Student: What surface does the binder cover? The target is a WXG100 family type VII secretion target from a Lachnospiraceae bacterium.

Target sequence: MNPLRTRRDIEIDFVKACNQSKELMDISQSLVKIARSDMAETMAMMRSGWKGENAESFYEKTEELRGELMNNAEDLLKIANHIHHTADIIYNAEMIAIGVCS

Starting minibinder, 88 residues: MAGLDDKELKEAESFLKKNPGQTEKVVKKAVKFYKKQVDEEIKNPELKKIGYKLLSLAEENKDKMSSSAAQGFLKLMNLLLKVAKKLN

This is the structural model for those sequences.
């Protein structure tokens, strides 16, 4: 830690980290909406107009895509939570070091 | 921008609705277009692999899709590219 850092410097870094965390959470929410809503609607449209063994293979691959989106959404939330948690720890440690709070 | 924007997608959907006899040609052109997009825009290897498989199945079966299925195919490929961009 640099003992010349100001309270303002520490607060700016914290806000920046929280904004990065929020951005990842927003992307995760977008992926969930796409996987649950947009893809379900699209697949229903396709199933009504294309049937057979090859069509079922297509729909099966599309379900695999949906699962990948949900997995990525979950991973982004984990990363976002880690960023926020780490930012909390760093913020508190730096504020203690410059004598602002305990 | 990867894929078709909202206006382009709605125009393609409208064309397919008005010209169901052109469905196979539209799917063929779309596969060629989206293959370049998958090649160039998708960095995630899992999504890229899925994209290639979806395109392969659509190409091999373009004569068996209804107009509504082709519209869904275009929407799906656009959704894939939109997601891939968010994950790049």
């Amino acid at each position: 830690m640099n003992p010349l850092r100001t309270r303002r410097d520490i607060e700016i870094d914290f806000v920046k980290a929280c904004n990065q965390s929020k951005e990842l959470m927003d992307i995760s929410q977008s992926l969930v909406k796409i996987a649950r809503s947009d893809m379900a609607e699209t697949m229903a449209m396709m199933r009504s107009g294309w049937k057979g063994e090859n069509a079922e293979s297509f729909y099966e691959k599309t379900e695999e895509l949906r699962g990948e989106l949900m997995n990525n959404a979950e991973d982004l939330l984990k990363i976002a939570n880690h960023i926020h948690h780490t930012a909390d720890i760093i913020y508190n440690a730096e504020m203690i070091a410059i004598g602002v709070c305990s | 921008m990867a894929g078709l924007d909202d206006k382009e997608l709605k125009e393609a959907e409208s064309f397919l609705k008005k010209n169901p006899g052109q469905t196979e040609k539209v799917v063929k052109k779309a596969v060629k277009f989206y293959k370049k997009q998958v090649d160039e825009e998708i960095k995630n290897p899992e999504l890229k692999k899925i994209g290639y498989k979806l395109l392969s199945l659509a190409e091999e079966n373009k004569d068996k899709m209804s107009s509504s299925a082709a519209q869904g195919f275009l929407k799906l490929m656009n959704l894939l590219l939109k997601v891939a961009k968010k994950l790049n």

Tutor: It covers a long, largely nonpolar face formed by target helices and the loop carrying W50, with charged residues such as K61, E64 and E68 alongside. The binder lays its third and fourth helices against this face. All structures and binding effects here come from prediction, so treat them as plausible estimates rather than measurements.

Student: What happens to the starting binder with L54N and L79Q?

Tutor: The modelled interface deteriorates sharply. Binder L54 originally rests against target F58 and K61, and L79 against target D38 and M39. The mutant cannot be placed reliably. Polar amides probably suit these greasy surroundings poorly, though either substitution could be responsible. The start remains the working design.

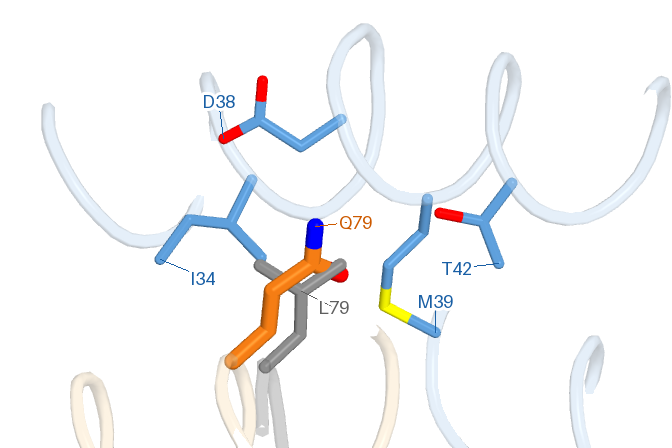
Binder L79Q is shown near target I34, D38, M39 and T42, with the old side chain gray, the new one orange and target residues blue. Each close-up shows one of several predicted models, with close polar atoms joined by dashes; the discussion ignores those that don't recur across predictions.

Student: What about I50V with L57T?

Tutor: That pair is predicted to diminish binding, so it is dropped. Binder I50 reaches target K61, E64 and L65, while valine reaches only L65. At binder 57, threonine keeps target F58 but trades S57 for W50. Both side chains shrink, which may leave helix 3 less snugly seated.

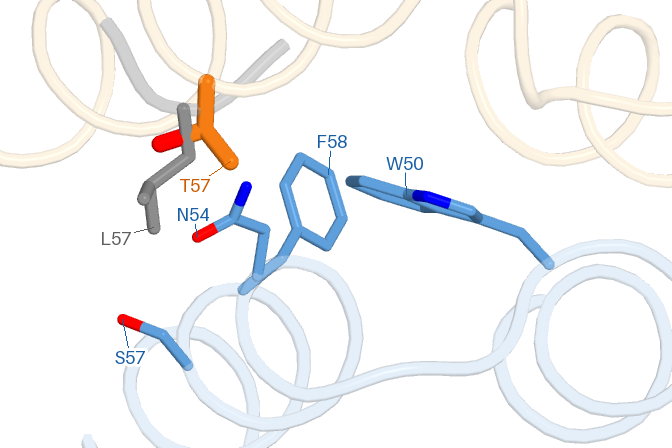
Binder L57T is drawn with target W50, N54, S57 and F58.

Student: And V83W alone?

Tutor: The predicted effect is strongly negative. Binder V83 nestles among target L31, I34 and L69, and with tryptophan no dependable binding arrangement emerges. The large ring system presumably has too little room there. Valine stays.

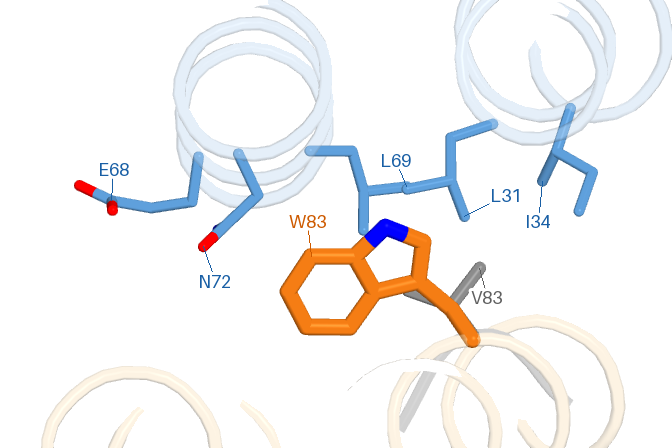
Binder V83W appears among target L31, I34, E68, L69 and N72.

Student: How does L87K fare?

Tutor: It is predicted to diminish binding greatly. Binder L87, near the end of helix 4, touches target L31 and N72. Lysine hydrogen-bonds to N72 but loses L31. The new bond seems poor compensation for putting a charge beside a nonpolar patch, and leucine is kept.

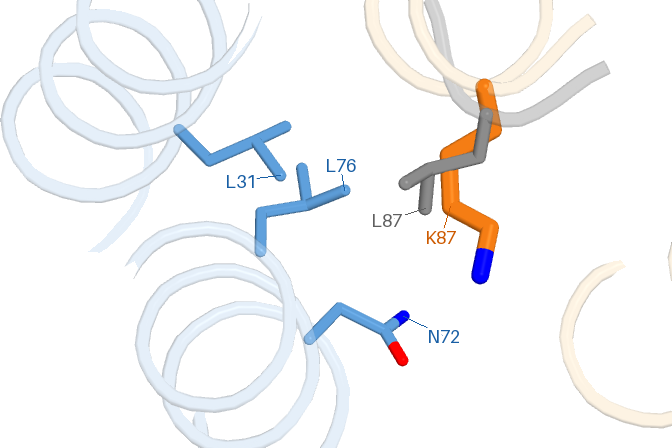
Binder L87K is shown beside target L31, N72 and L76.

Student: What do K75I and L80Y do together?

Tutor: The modelled interface improves. Binder K75 only grazes target T42 and M45, whereas isoleucine settles against T42. Tyrosine at binder 80 keeps leucine's contact with target L65, and binder L76 gains target M39. Closer nonpolar packing could explain the gain, but neither substitution can be credited separately. Both enter the working design.

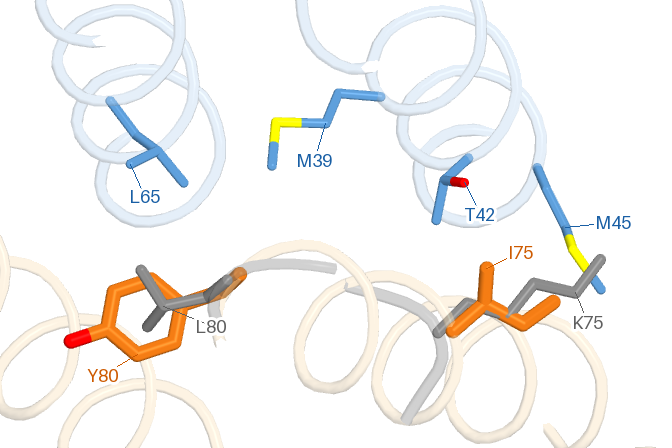
Binder K75I and L80Y are drawn with target M39, T42, M45 and L65.

Student: On that background, what about L57M?

Tutor: This is predicted to boost binding. Leucine in this helix 3 position contacts target S57 and F58; methionine keeps both and adds K61. Its longer, flexible side chain can plausibly lie along the hydrocarbon part of that lysine. M57 is carried forward.

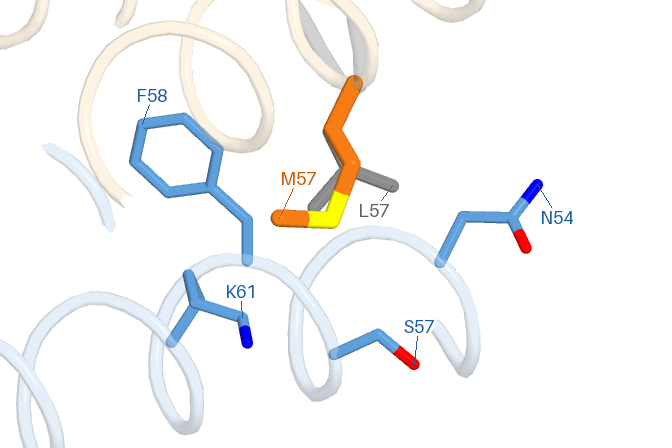
Binder L57M is shown with target N54, S57, F58 and K61.

Student: What does A69Y do?

Tutor: The modelled interface deteriorates severely, so alanine stays. Binder A69, early in helix 4, sits against target G49, and the tyrosine mutant has no trustworthy placement. Glycine lets a partner come very close to the backbone, so an aromatic ring here probably forces the chains apart.

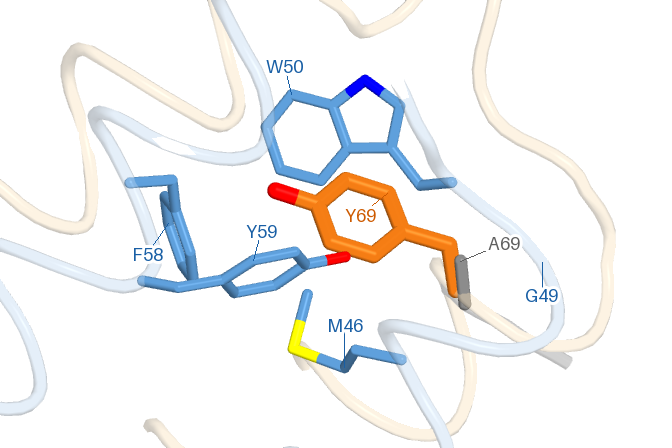
Binder A69Y, laid onto the earlier design's pose, is shown with target M46, G49, W50, F58 and Y59.

Student: And G72A?

Tutor: Predicted binding is essentially unchanged. Binder G72 only skims target T42, M45 and M46, while alanine's methyl group meets both methionines. Nearby contacts shuffle: binder L76, for example, gains target M43 and loses T62. The gains and losses may cancel, and the working design keeps glycine.

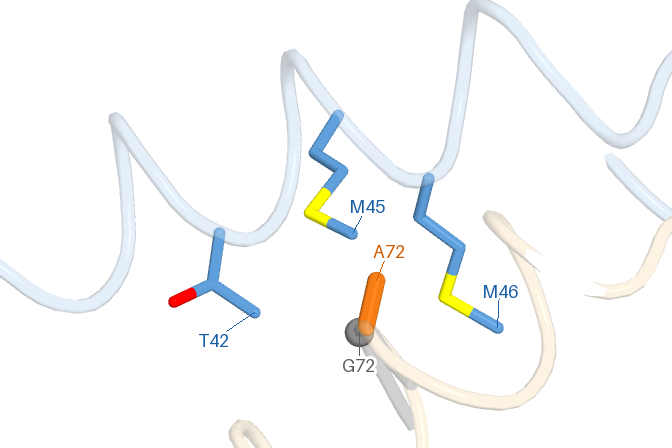
Binder G72A appears beside target T42, M45 and M46.

Student: What comes of L54I with S68K?

Tutor: The predicted effect is heavily negative, and neither is kept. Isoleucine at binder 54 retains target F58 and K61 and adds L65. Lysine at binder 68 lies against target M45, which serine only brushes. However, binder S66 loses its backbone hydrogen bond to target G49, A69 loses G49 too, and F73 loses target M46. This suggests the binder shifts away from the target loop, at a cost the added contacts cannot repay.

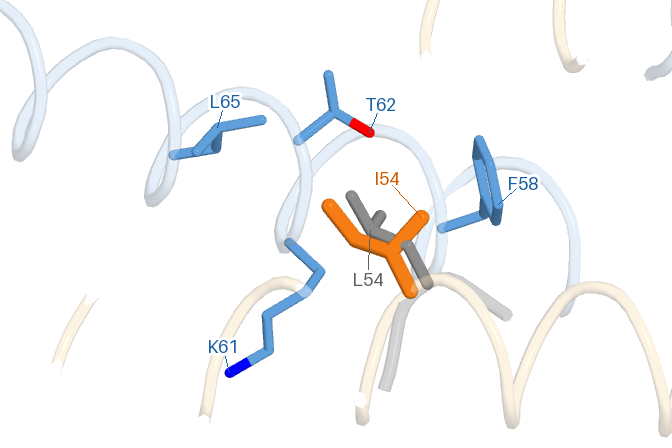
Binder L54I is drawn with target F58, K61, T62 and L65.

Student: How about K53E and V83A?

Tutor: Together they are predicted to boost binding, and both join the working design. Binder K53 lies against target K61, positive beside positive. Glutamate makes a salt bridge there, although it is also near the negative target E64. Alanine at binder 83 gives up target L31 but keeps I34 and L69, while binder L47 gains target L69 and K86 regains target S30. Better charge pairing or closer seating could each contribute.

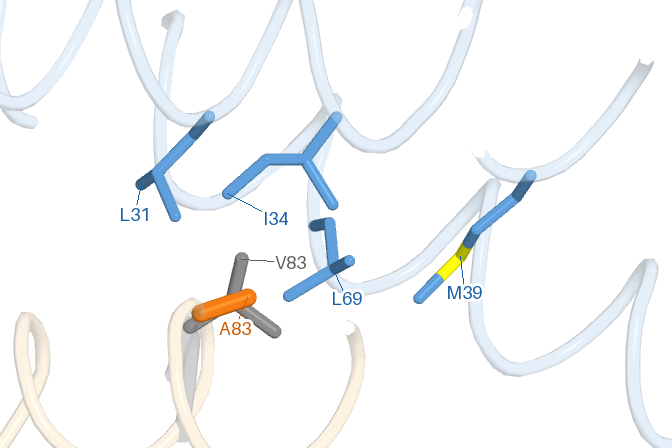
Binder V83A is shown among target L31, I34, M39 and L69.

Student: What happens with L54F and L87E?

Tutor: The modelled interface deteriorates. Phenylalanine at binder 54 adds target T62 and L65 to leucine's contacts. Glutamate at binder 87 keeps target L31 and hydrogen-bonds to N72, but loses target L76, which leucine reaches in the working design. Charge may again be unwelcome there, or the ring may crowd helix 3. Both leucines stay.

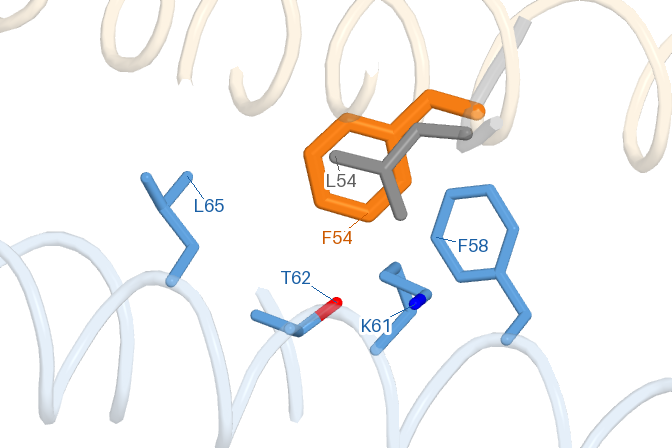
Binder L54F is drawn beside target F58, K61, T62 and L65.

Student: And I75T with K86F?

Tutor: The predicted effect is about neutral, so neither is adopted. Threonine at binder 75 touches target T42, as isoleucine does, and phenylalanine at binder 86 meets the same target I27, S30 and L31 as lysine. Binder Q71 loses target M45. These positions seem tolerant, unless opposing effects cancel.

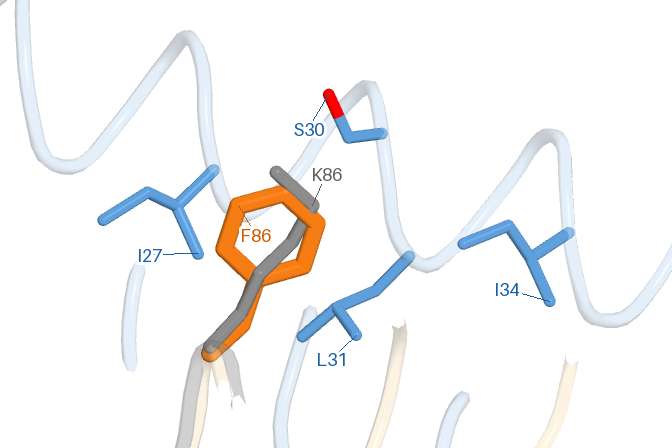
Binder K86F is shown with target I27, S30, L31 and I34.

Student: What does S68M do alone?

Tutor: The modelled interface holds roughly steady. Serine is only loosely near target M45, S48 and G49, whereas methionine makes proper contact with M45. Binder A69 also gains target W50, and I75 gains M45. The contacts do not explain why no benefit follows. Serine stays.

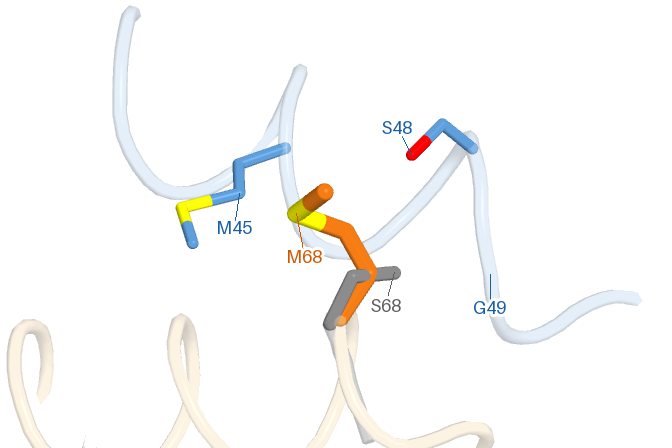
Binder S68M appears near target M45, S48 and G49.

Student: What about I50V paired with S68G?

Tutor: Binding is predicted to stay much the same, and the working design stands. Valine at binder 50 keeps target K61 and L65 but loses E64, glycine at binder 68 just grazes target M45, and binder L47 loses target L69. Since valine is tolerated here, the earlier loss with I50V and L57T may owe more to threonine, though the backgrounds differ.

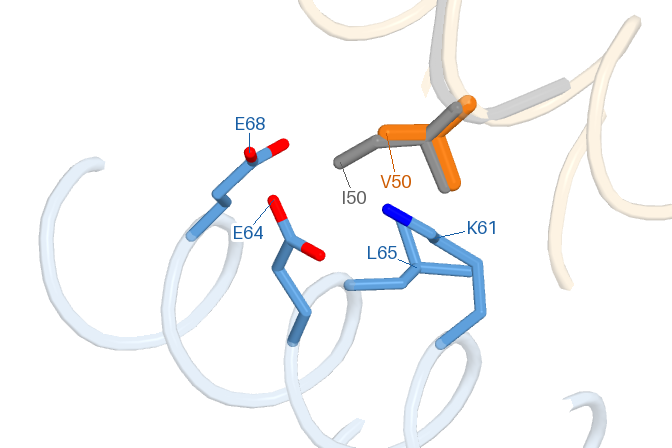
Binder I50V is drawn with target K61, E64, L65 and E68.

Student: How do E46Q and L76V fare?

Tutor: They are predicted to diminish binding and are left out. Glutamine at binder 46 removes a negative charge beside target E68 and hydrogen-bonds to target E64, which looks helpful. But binder L76 spans target M39, F58 and T62, while valine touches only T42. The binder also loses the S66 backbone bond and A69 contact with target G49, and F73 leaves target M46. Shortening the central leucine is a likely cause, though it is not isolated.

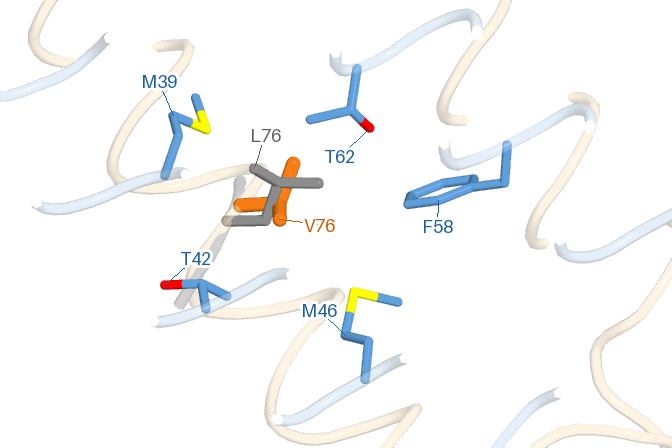
Binder L76V is shown with target M39, T42, M46, F58 and T62.

Student: And G72V with L87E?

Tutor: The predicted effect is severely negative. Binder G72 lies near target T42, M45 and M46, and L87 contacts target L31, N72 and L76, but this mutant cannot be positioned with any certainty. Branched valine may overfill a gap that accepts alanine, while glutamate brings charge to a nonpolar patch. Neither is kept.

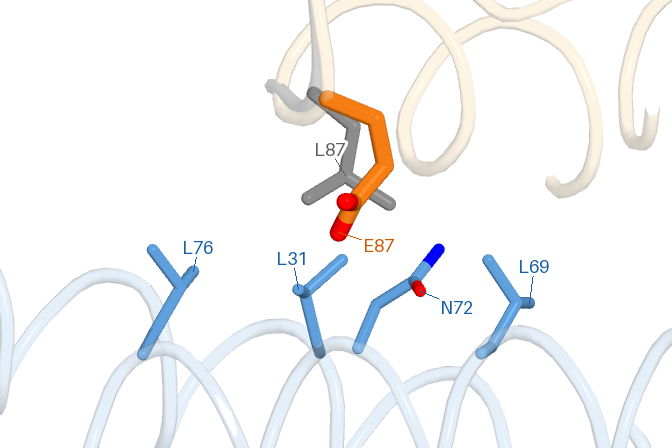
Binder L87E is drawn among target L31, L69, N72 and L76.

Student: Which design comes out best overall?

Tutor: The working design carrying K53E, L57M, K75I, L80Y and V83A. Its modelled interface is confident and greatly improved over the start.

Final sequence: MAGLDDKELKEAESFLKKNPGQTEKVVKKAVKFYKKQVDEEIKNPELKKIGYELLSMAEENKDKMSSSAAQGFLILMNLYLKAAKKLN

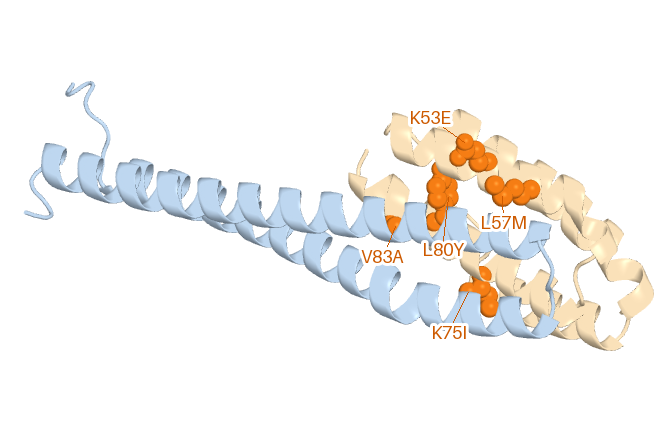
The whole final complex is shown with the target pale blue, the binder pale orange and side chains that differ from the start as orange spheres.

Student: So what does this target want from a binder?

Tutor: The predictions favor a well-fitted nonpolar strip along two helices. That means leucine at binder 54, 76 and 79, covering the target around F58 and M39, with F73 against target M46 and F58. Methionine at binder 57 and leucine at 87 have the clearest support, from single substitutions. Glutamate at binder 53, facing target K61, and tyrosine at 80, facing target L65, are favored as members of pairs.

The predictions also favor small side chains where the chains seem closest: alanine at binder 69, glycine or alanine at 72, and alanine or valine at 83. The backbone bond from binder S66 to target G49 appears worth preserving, while binder 50, 68, 75 and 86 allow some variety. Avoid bulky rings at 69 and 83 and charge at 87, and be wary of polar or shorter replacements for the central leucines, even in a design that gains a hydrogen bond.